# Mutations in a minibinder directed at DpdK

Target, the phospholipase D-like domain-containing protein DpdK from Actinomycetes (possibly a single domain of it): MTRSARTIRISEQTRIRVAPVLRAVLLSEMLAPSPLIWLVSPWITDIDVIDNSAGEFDAVFGDESITVCRLSDALARINTAGAHIRIVTRPDNHNAPFLHRLKAMAPQGRLKVIQAPEIHEKTLCGQEWLLTGSMNFTIRGMTVNDEAVTYIQGGREPGQARIDLERRWEGAT

Starting minibinder, 75 residues: DPDLLRDFLDDARELVEEFRKKRNTDEVVRLLREFAERHGFDDFEVEPFSDDPPDLLRDFLVDFLFYIEEKRRRR

Here is the predicted structure of the unmutated complex.
């Protein structure tokens, strides 16, 4: 058995867009949830992440099919499937609609929201994968090709990111 | 093509339940390779990025979903 890493660099030079990568990650987490997912971003908009208007992803969404899945919908479903979710974001009214909708749907006790006024990090991290870079989770961040974003699965980097996040934010309220 | 993705995802849900019972990563890798072959993806290579079966399944699902996305763009 080999341990390797897959790295996808999302940029104008590679011509790889972030939206398909984020979609694949969120769908896979719904089917096989990590024990813990970190979402760290100064600003978060409740963006559309999965277009299911043609029913292609009905097997993932089950009896309560959704035509357009927003980030809050995806995270709530992952949380219901068993994942703990930790969100670190600035205490800014921009983030309130996303946080409110997620809190309304997520099971009690597995969601933690940390408000940190000085964060600059933009990271989505699961058990063995990491999406990090200059992109905020906003409409502009998902549509502008001049952002530098990296997706990593396997190797040492996702585990190290989890350890760093736990050390920095564990115990925070 | 839309039916192919739907059929794959239906099968993947059942595969998740089987993997919850397995503790042998070599067996998991074999099952994933057979699964990819059964769906007719001759040029898709299953690569183990983790020694943990749930991680292997998640990584496989990401890779396969991205592979399907790339195939659609090339047609």
């Amino acid at each position: 058995m080999t341990r390797s890493a897959r790295t996808i660099r999302i940029s104008e030079q590679t011509r790889i867009r972030v939206a398909p990568v984020l979609r694949a990650v969120l769908l896979s987490e719904m089917l096989a949830p990590s024990p813990l997912i970190w979402l760290v971003s100064p600003w978060i908009t409740d963006i559309d992440v999965i277009d299911n208007s043609a029913g292609e992803f009905d097997a993932v969404f089950g009896d309560e099919s959704i035509t357009v899945c927003r980030l809050s919908d995806a995270l709530a479903r992952i949380n219901t499937a068993g994942a703990h979710i930790r969100i670190v974001t600035r205490p800014d009214n921009h983030n309130a609609p996303f946080l409110h909708r997620l809190k309304a749907m997520a099971p009690q006790g597995r969601l933690k929201v940390i408000q940190a006024p000085e964060i600059h990090e933009k990271t989505l991290c699961g058990q063995e994968w990491l999406l990090t870079g200059s992109m905020n989770f906003t409409i502009r961040g998902m549509t502008v090709n001049d952002e530098a974003v990296t997706y990593i699965q396997g190797g040492r980097e996702p585990g190290q990111a989890r350890i760093d996040l736990e050390r920095r934010w564990e115990g925070a309220t | 093509d839309p039916d192919l993705l739907r059929d794959f995802l239906d099968d993947a849900r059942e595969l998740v339940e089987e993997f919850r019972k397995k503790r042998n990563t070599d067996e998991v890798v074999r099952l994933l390779r057979e699964f990819a072959e059964r769906h007719g993806f001759d040029d898709f290579e299953v690569e183990p990025f983790s020694d943990d079966p749930p991680d292997l399944l998640r990584d496989f699902l990401v890779d396969f979903l991205f592979y399907i996305e790339e195939k659609r763009r090339r047609r």

The site centered on a target helix that presented P20, V21, R23, A24, V25, L27, S28, E29 and L31. Around it lay the target's loop residues A32 to S34 and E128, its strand residues R6, I8, Y151 and Q153, and its segment from G55 to V60. Helix 3 of the starting binder ran along the central helix and reached the strands, while helix 1 lay mainly against the G55 to V60 segment.

All structures, and all judgments of whether a mutation strengthened, weakened or preserved binding, were computed rather than measured. Each mutant was made from, and compared with, the best design up to that point, termed the parent sequence. All mutations were in the binder.

## Helix 3 and the surface beneath it

The first mutant carried L65→Y and was expected to be a weaker binder than the parent sequence. Binder L65 had rested against target A24 and L27. The tyrosine kept these contacts and added a hydrogen bond to target R23. Elsewhere, binder P2 met target E56, but binder F49 lost target S4, R6 and Q153. The larger ring may have shifted the binder at a cost that the new hydrogen bond did not repay. Leucine was retained.

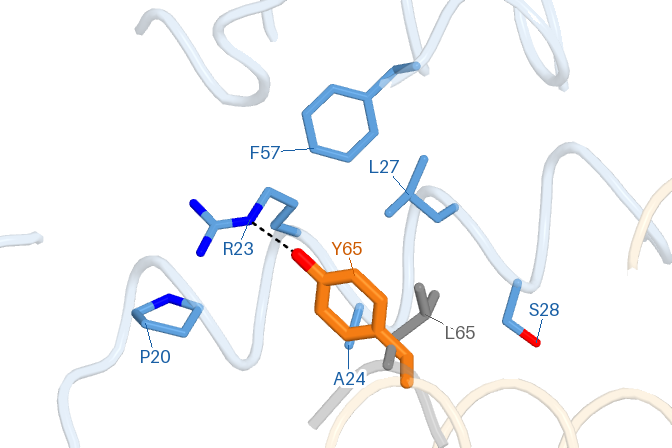
Binder L65→Y near target R23, A24 and L27, with the old side chain in gray, the new one in orange and target residues in blue. Here and below, any dashes link polar atoms that lie close in one sampled model; the text follows the consensus of the predictions, so the two can differ.

For D51→N, the predicted effect was negative. Both side chains, at the start of helix 3, only grazed target M1, so the contacts did not explain the result. The mutation was discarded.

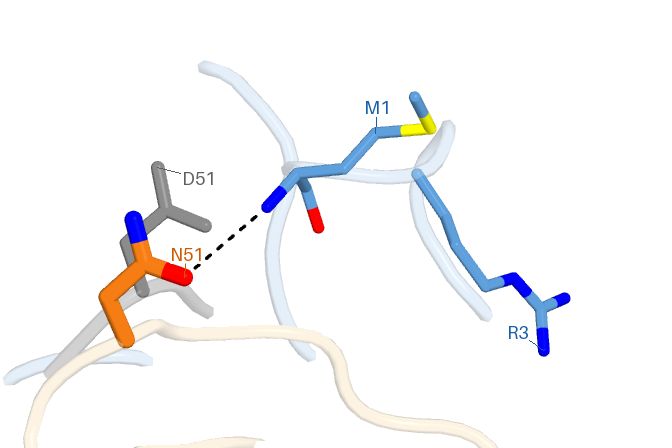
Binder D51→N beside target M1 and R3.

D51→Y, at the same position, was predicted to be harmless but offered no clear gain. The tyrosine lay against target R3, a plausible pairing of an aromatic ring with arginine, while binder F49 lost contact with target Q153. These changes may have offset each other, and the parent sequence stayed as it was.

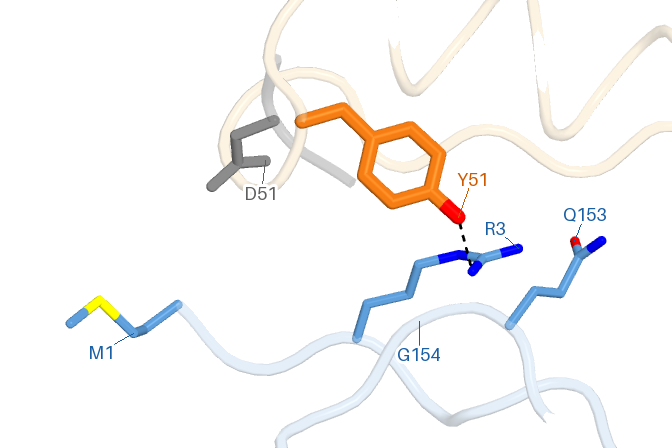
Binder D51→Y with target M1, R3, Q153 and G154.

The combination of T25→F, R58→H, L61→N and E69→W was strongly disfavored by the calculation and was dropped. The mutant could not be placed reliably on the target, so only the old contacts were informative. Binder R58 had formed salt bridges with target E29 and E128 and hydrogen bonds to the backbone of target A32 and P33. Binder L61 had covered target S28 and L31, binder E69 had paired with target R23, and binder T25, in helix 2, had made no persistent contact. Removing complementary charges while making a hydrophobic contact polar was probably too disruptive, although no single mutation could be blamed.

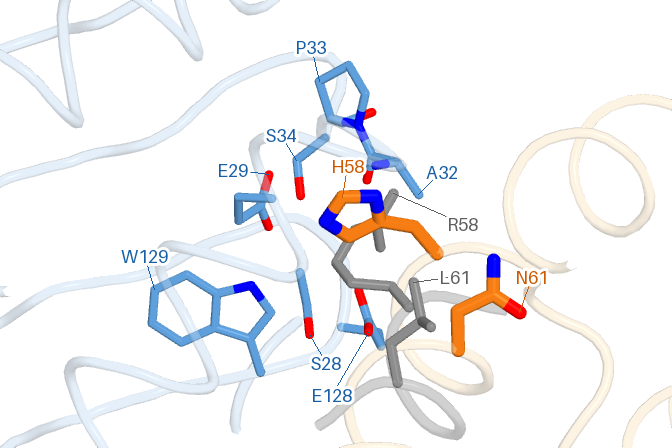
Binder R58→H and L61→N, with the mutant overlaid on the earlier design's pose, near target S28, E29, A32 and E128.

D59→R was predicted to be helpful. Binder D59 had touched target Q153 and sat close to target E128, an acid facing an acid. The arginine stayed against target Q153 and formed hydrogen bonds to it and to the backbone of target S4. A hydrogen bond to target S28 also moved from the backbone of binder V62 to that of binder R58, and binder F49 lost target R6 and Q153. Relief of charge repulsion and the reach of a long hydrogen-bond donor were likely reasons for the gain. This mutant became the parent sequence.

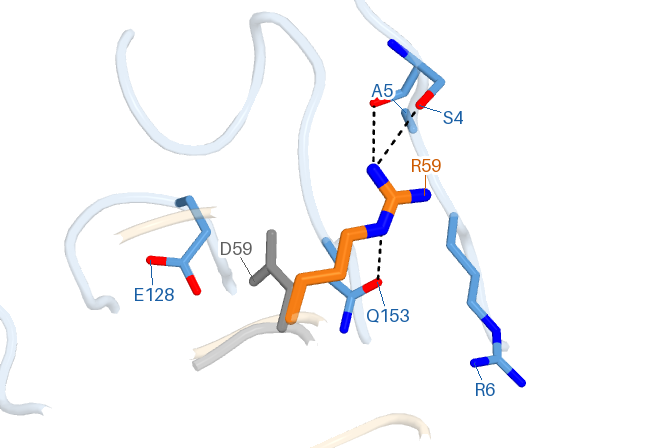
Binder D59→R among target S4, R6, E128 and Q153.

## Helices 1 and 3 across the central target helix

A mutant combining P2→M, A12→F, V16→Y and R58→H was expected to be a much weaker binder and was not kept. Binder H58 hydrogen-bonded to target S28 and touched target E29 and W129, but it lacked the arginine's salt bridges and its bonds to the target backbone. In helix 1, M2 reached target A54 and E56. Binder A12 and V16 had both contacted target L31, whereas F12 only skimmed it and Y16 met target A32 instead. Binder R13 gained target L31, but binder L9 lost target F57 and V60. The bulky rings may have displaced helix 1, an effect that could not be separated from the loss of the arginine.

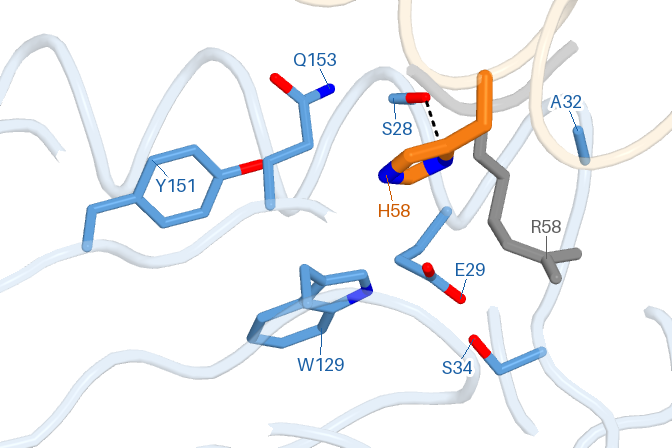
Binder R58→H with target S28, E29, A32 and W129.

Together, P2→E, L57→I, L65→F and E69→Q had a strongly negative predicted effect, leaving the parent sequence unchanged. Binder F65 extended the leucine's contacts to target L31 and F57, but I57 kept little hold on target A32. Binder Q69 offered target R23 a neutral hydrogen bond in place of a salt bridge. Binder E2 made no lasting contact, perhaps because target E56 repelled it. The wider hydrophobic contact at position 65 either fitted poorly or was outweighed by the other changes.

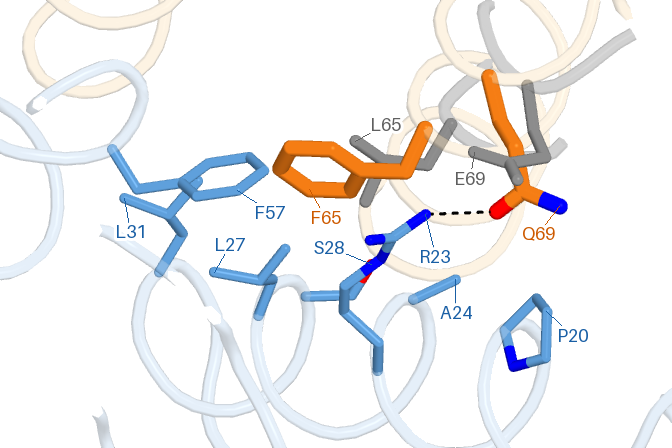
Binder L65→F and E69→Q facing target P20, R23, L27, L31 and F57.

The set P2→M, R6→F, D51→Y and E69→L was predicted to be very harmful and was rejected. Binder R6 had hydrogen-bonded to the backbone of target A54 and lain against target E56, whereas F6 merely brushed target A59. Binder L69 gave up the salt bridge with target R23 and the contact with target P20. Binder M2 again reached target A54 and E56, and Y51 made only marginal contacts. Since D51→Y alone had been neutral in an earlier background, the loss of polar interactions at positions 6 and 69 was a more plausible cause.

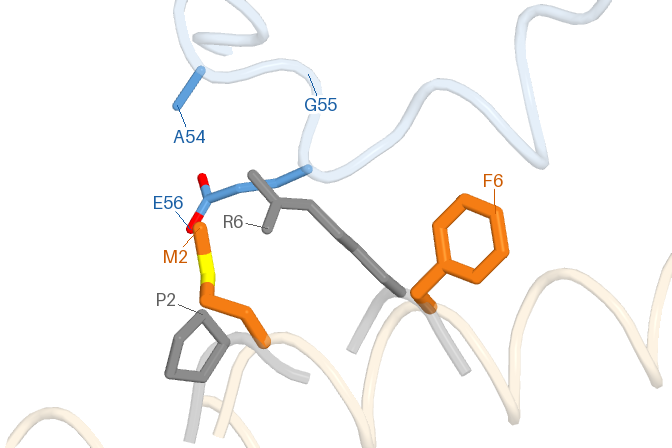
Binder R6→F and P2→M beside target A54, G55 and E56.

The mutant with P2→T, L9→M, R13→A and F49→G was favored by the calculation. Binder T2 settled against target A54 and E56, where proline had made little contact, and binder R6 gained a hydrogen bond to the backbone of target G55. Binder M9 kept target F57 but not V60, and A13 gave up the arginine's hydrogen bonds to the backbone of target A59 and V60. Loop position 49 had no stable contact before or after. Helix 1 may have seated better near its N terminus, but the contacts explained the gain only in part. All four mutations entered the parent sequence.

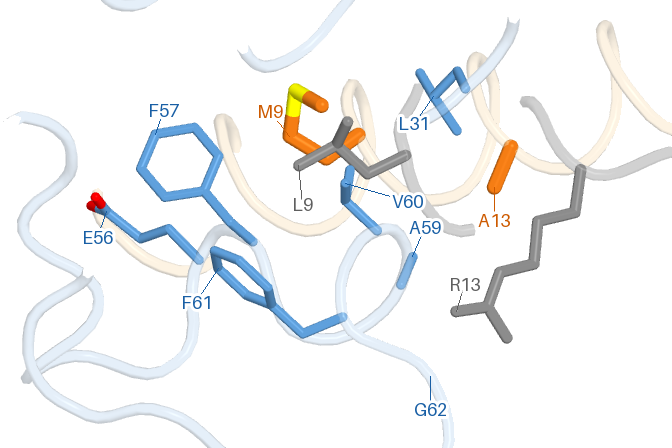
Binder L9→M and R13→A near target L31, F57, A59 and V60.

Introducing D51→E, L61→Q, F66→W and R72→Q had a large negative predicted effect, and none was retained. No dependable model of the complex emerged. In the parent sequence, binder F66 had sat among target R6, I8, V21, A24 and Y151, and binder L61 against target S28 and L31. Binder R72 had formed a salt bridge with target E56, though near the like charge of target R23, and binder D51 had been peripheral. Tryptophan may have been too large for its site and glutamine too polar for target L31, but neither was tested alone.

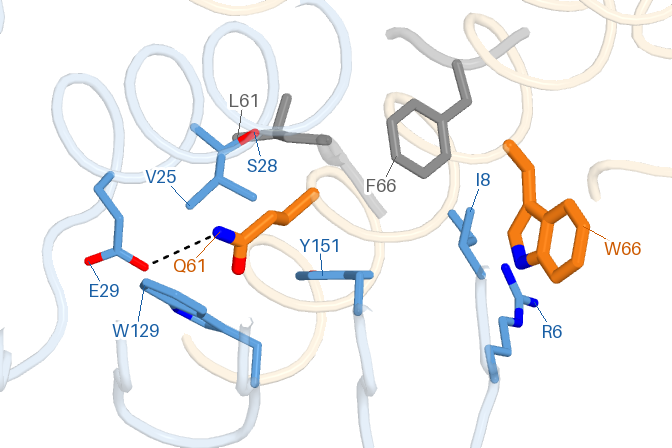
Binder F66→W and L61→Q with target R6, I8, V25, S28 and Y151.

R6→Y, R20→Y, E47→M and E69→Q, made together, were strongly disfavored by the calculation and were set aside. Here too the binder's position was uncertain. The mutations removed binder R6, which had bonded to the backbone of target A54 and G55, and the charge that paired binder E69 with target R23. Binder R20 and E47 had made only glancing contacts. The result was consistent with a role for positions 6 and 69, without distinguishing between them.

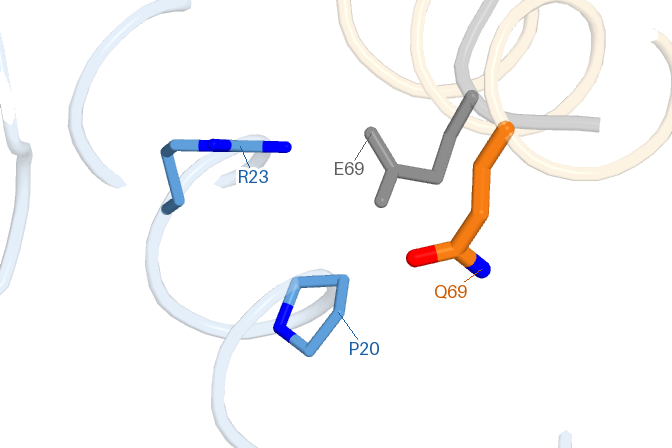
Binder E69→Q, with the mutant overlaid on the earlier design's pose, beside target P20 and R23.

With D10→E, V16→G, D55→I and L61→I, the design was expected to be a stronger binder. Binder D55 had placed a negative charge near target E128, and isoleucine removed that charge while lying against target Q127 and E128. The longer E10 reached target A59, I61 preserved the contacts with target S28 and L31, and G16 largely withdrew from target L31. Binder A13 closed on target L31 and A59, and binder T2 gained a hydrogen bond to target E56, although binder R58 lost interactions with target S28, P33 and E128. Reduced repulsion, as at position 59, was a reasonable but unisolated explanation. The four mutations were carried forward.

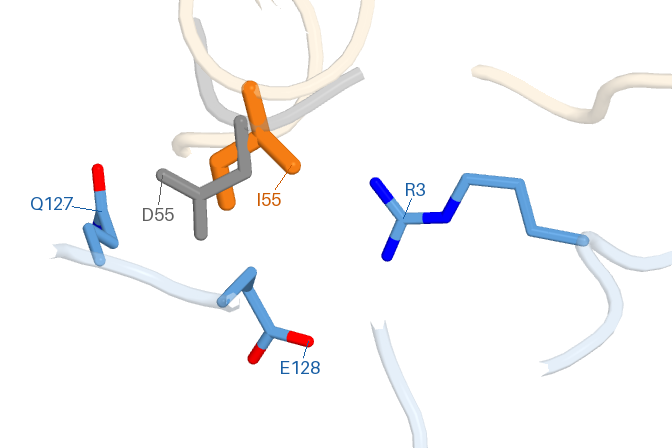
Binder D55→I with target R3, Q127 and E128.

## Binder positions behind the interface

The single mutation F41→V was predicted to be very harmful. Neither residue at this loop position made a sustained contact with the target, so the interface offered no direct explanation. The phenylalanine may have supported the binder's own fold, and it was retained.

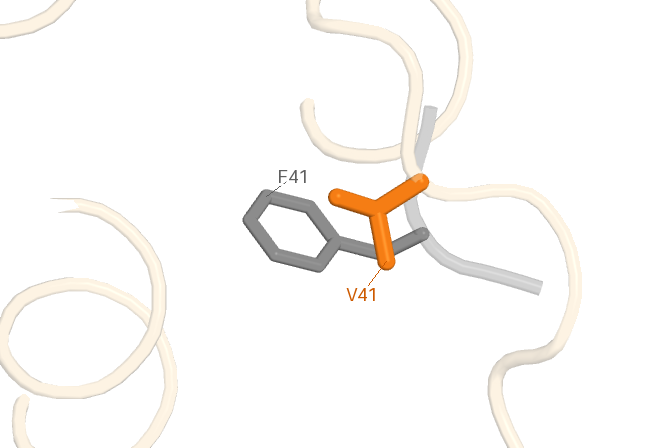
Binder F41→V, with the old binder overlaid on the new pose and no target residue near enough to be drawn.

For V28→A, the predicted effect was about neutral. This helix 2 position also stayed clear of the target, but it apparently tolerated a smaller side chain. The parent sequence kept valine.

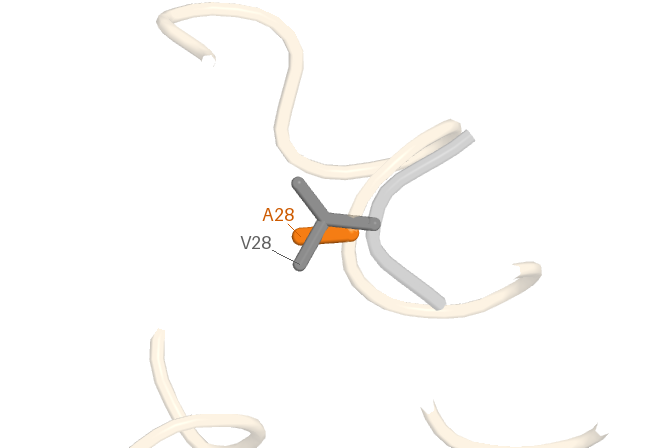
Binder V28→A, with no target residue near enough to be drawn.

## Side chains facing the central target helix

The mutations A13→L, R58→K, L65→I and E69→D were jointly disfavored by the calculation and were not adopted. Binder L13 and I65 touched the same target residues as their predecessors. Binder K58 kept the salt bridge with target E29 and the bond to the backbone of target A32, but exchanged hydrogen bonding with target Q127 for bonding with target S34. The shorter D69 still paired with target R23 but no longer reached target P20. Binder L57 and F66 also lost target A32 and Y151, respectively. Because every charge was conserved, the result suggested that side-chain length and shape mattered as well.

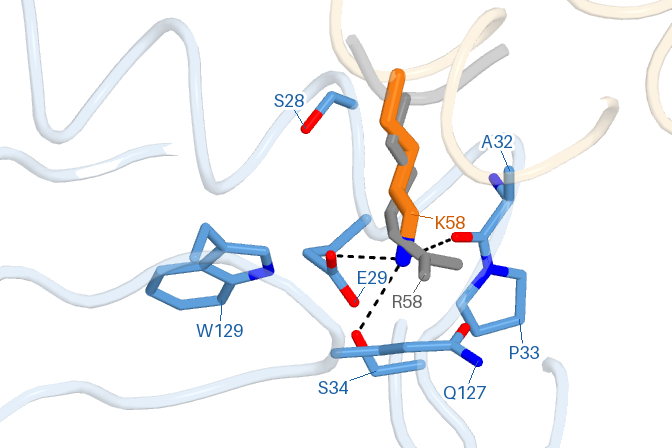
Binder R58→K among target E29, A32, S34 and Q127.

## The interface as a whole

The best design carried P2→T, L9→M, D10→E, R13→A, V16→G, F49→G, D55→I, D59→R and L61→I. It was expected to be a much stronger binder than the starting design, and its interface was modelled with confidence.

Final sequence: DTDLLRDFMEDAAELGEEFRKKRNTDEVVRLLREFAERHGFDDFEVEPGSDDPPILLRRFIVDFLFYIEEKRRRR

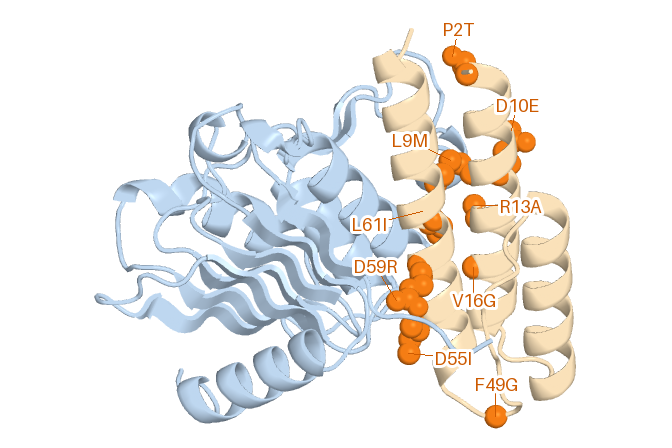
The final complex, with the target in pale blue, the binder in pale orange and side chains that differ from the start as orange spheres.

The predictions favored a hydrophobic stripe on binder helix 3, with I61, V62 and L65 over target A24, L27, S28 and L31, and F66 against target I8, V21 and Y151. Leucine or isoleucine suited position 61, whereas amides appeared there only in strongly disfavored combinations. Leucine was preferred at position 65, where tyrosine was disfavored even on its own.

Around this stripe, the predictions favored complementary polar residues: binder R58 at target E29 and the adjoining backbone, binder R59 at target S4 and Q153, and binder E69 at target R23. Every mutant that replaced R58 or E69 was disfavored, although each carried other mutations too. Binder D63 paired with target R6 but was never varied. On helix 1, the favored designs placed T2, L5 and M9 against target E56 and F57, kept arginine at position 6, and accepted small residues at positions 13 and 16.

The calculations argued against acidic residues near target E128, most clearly at binder position 59 and less directly at 55. They also argued against shrinking binder F41, despite its distance from the target, and more tentatively against adding aromatic bulk to the contact face of helix 1.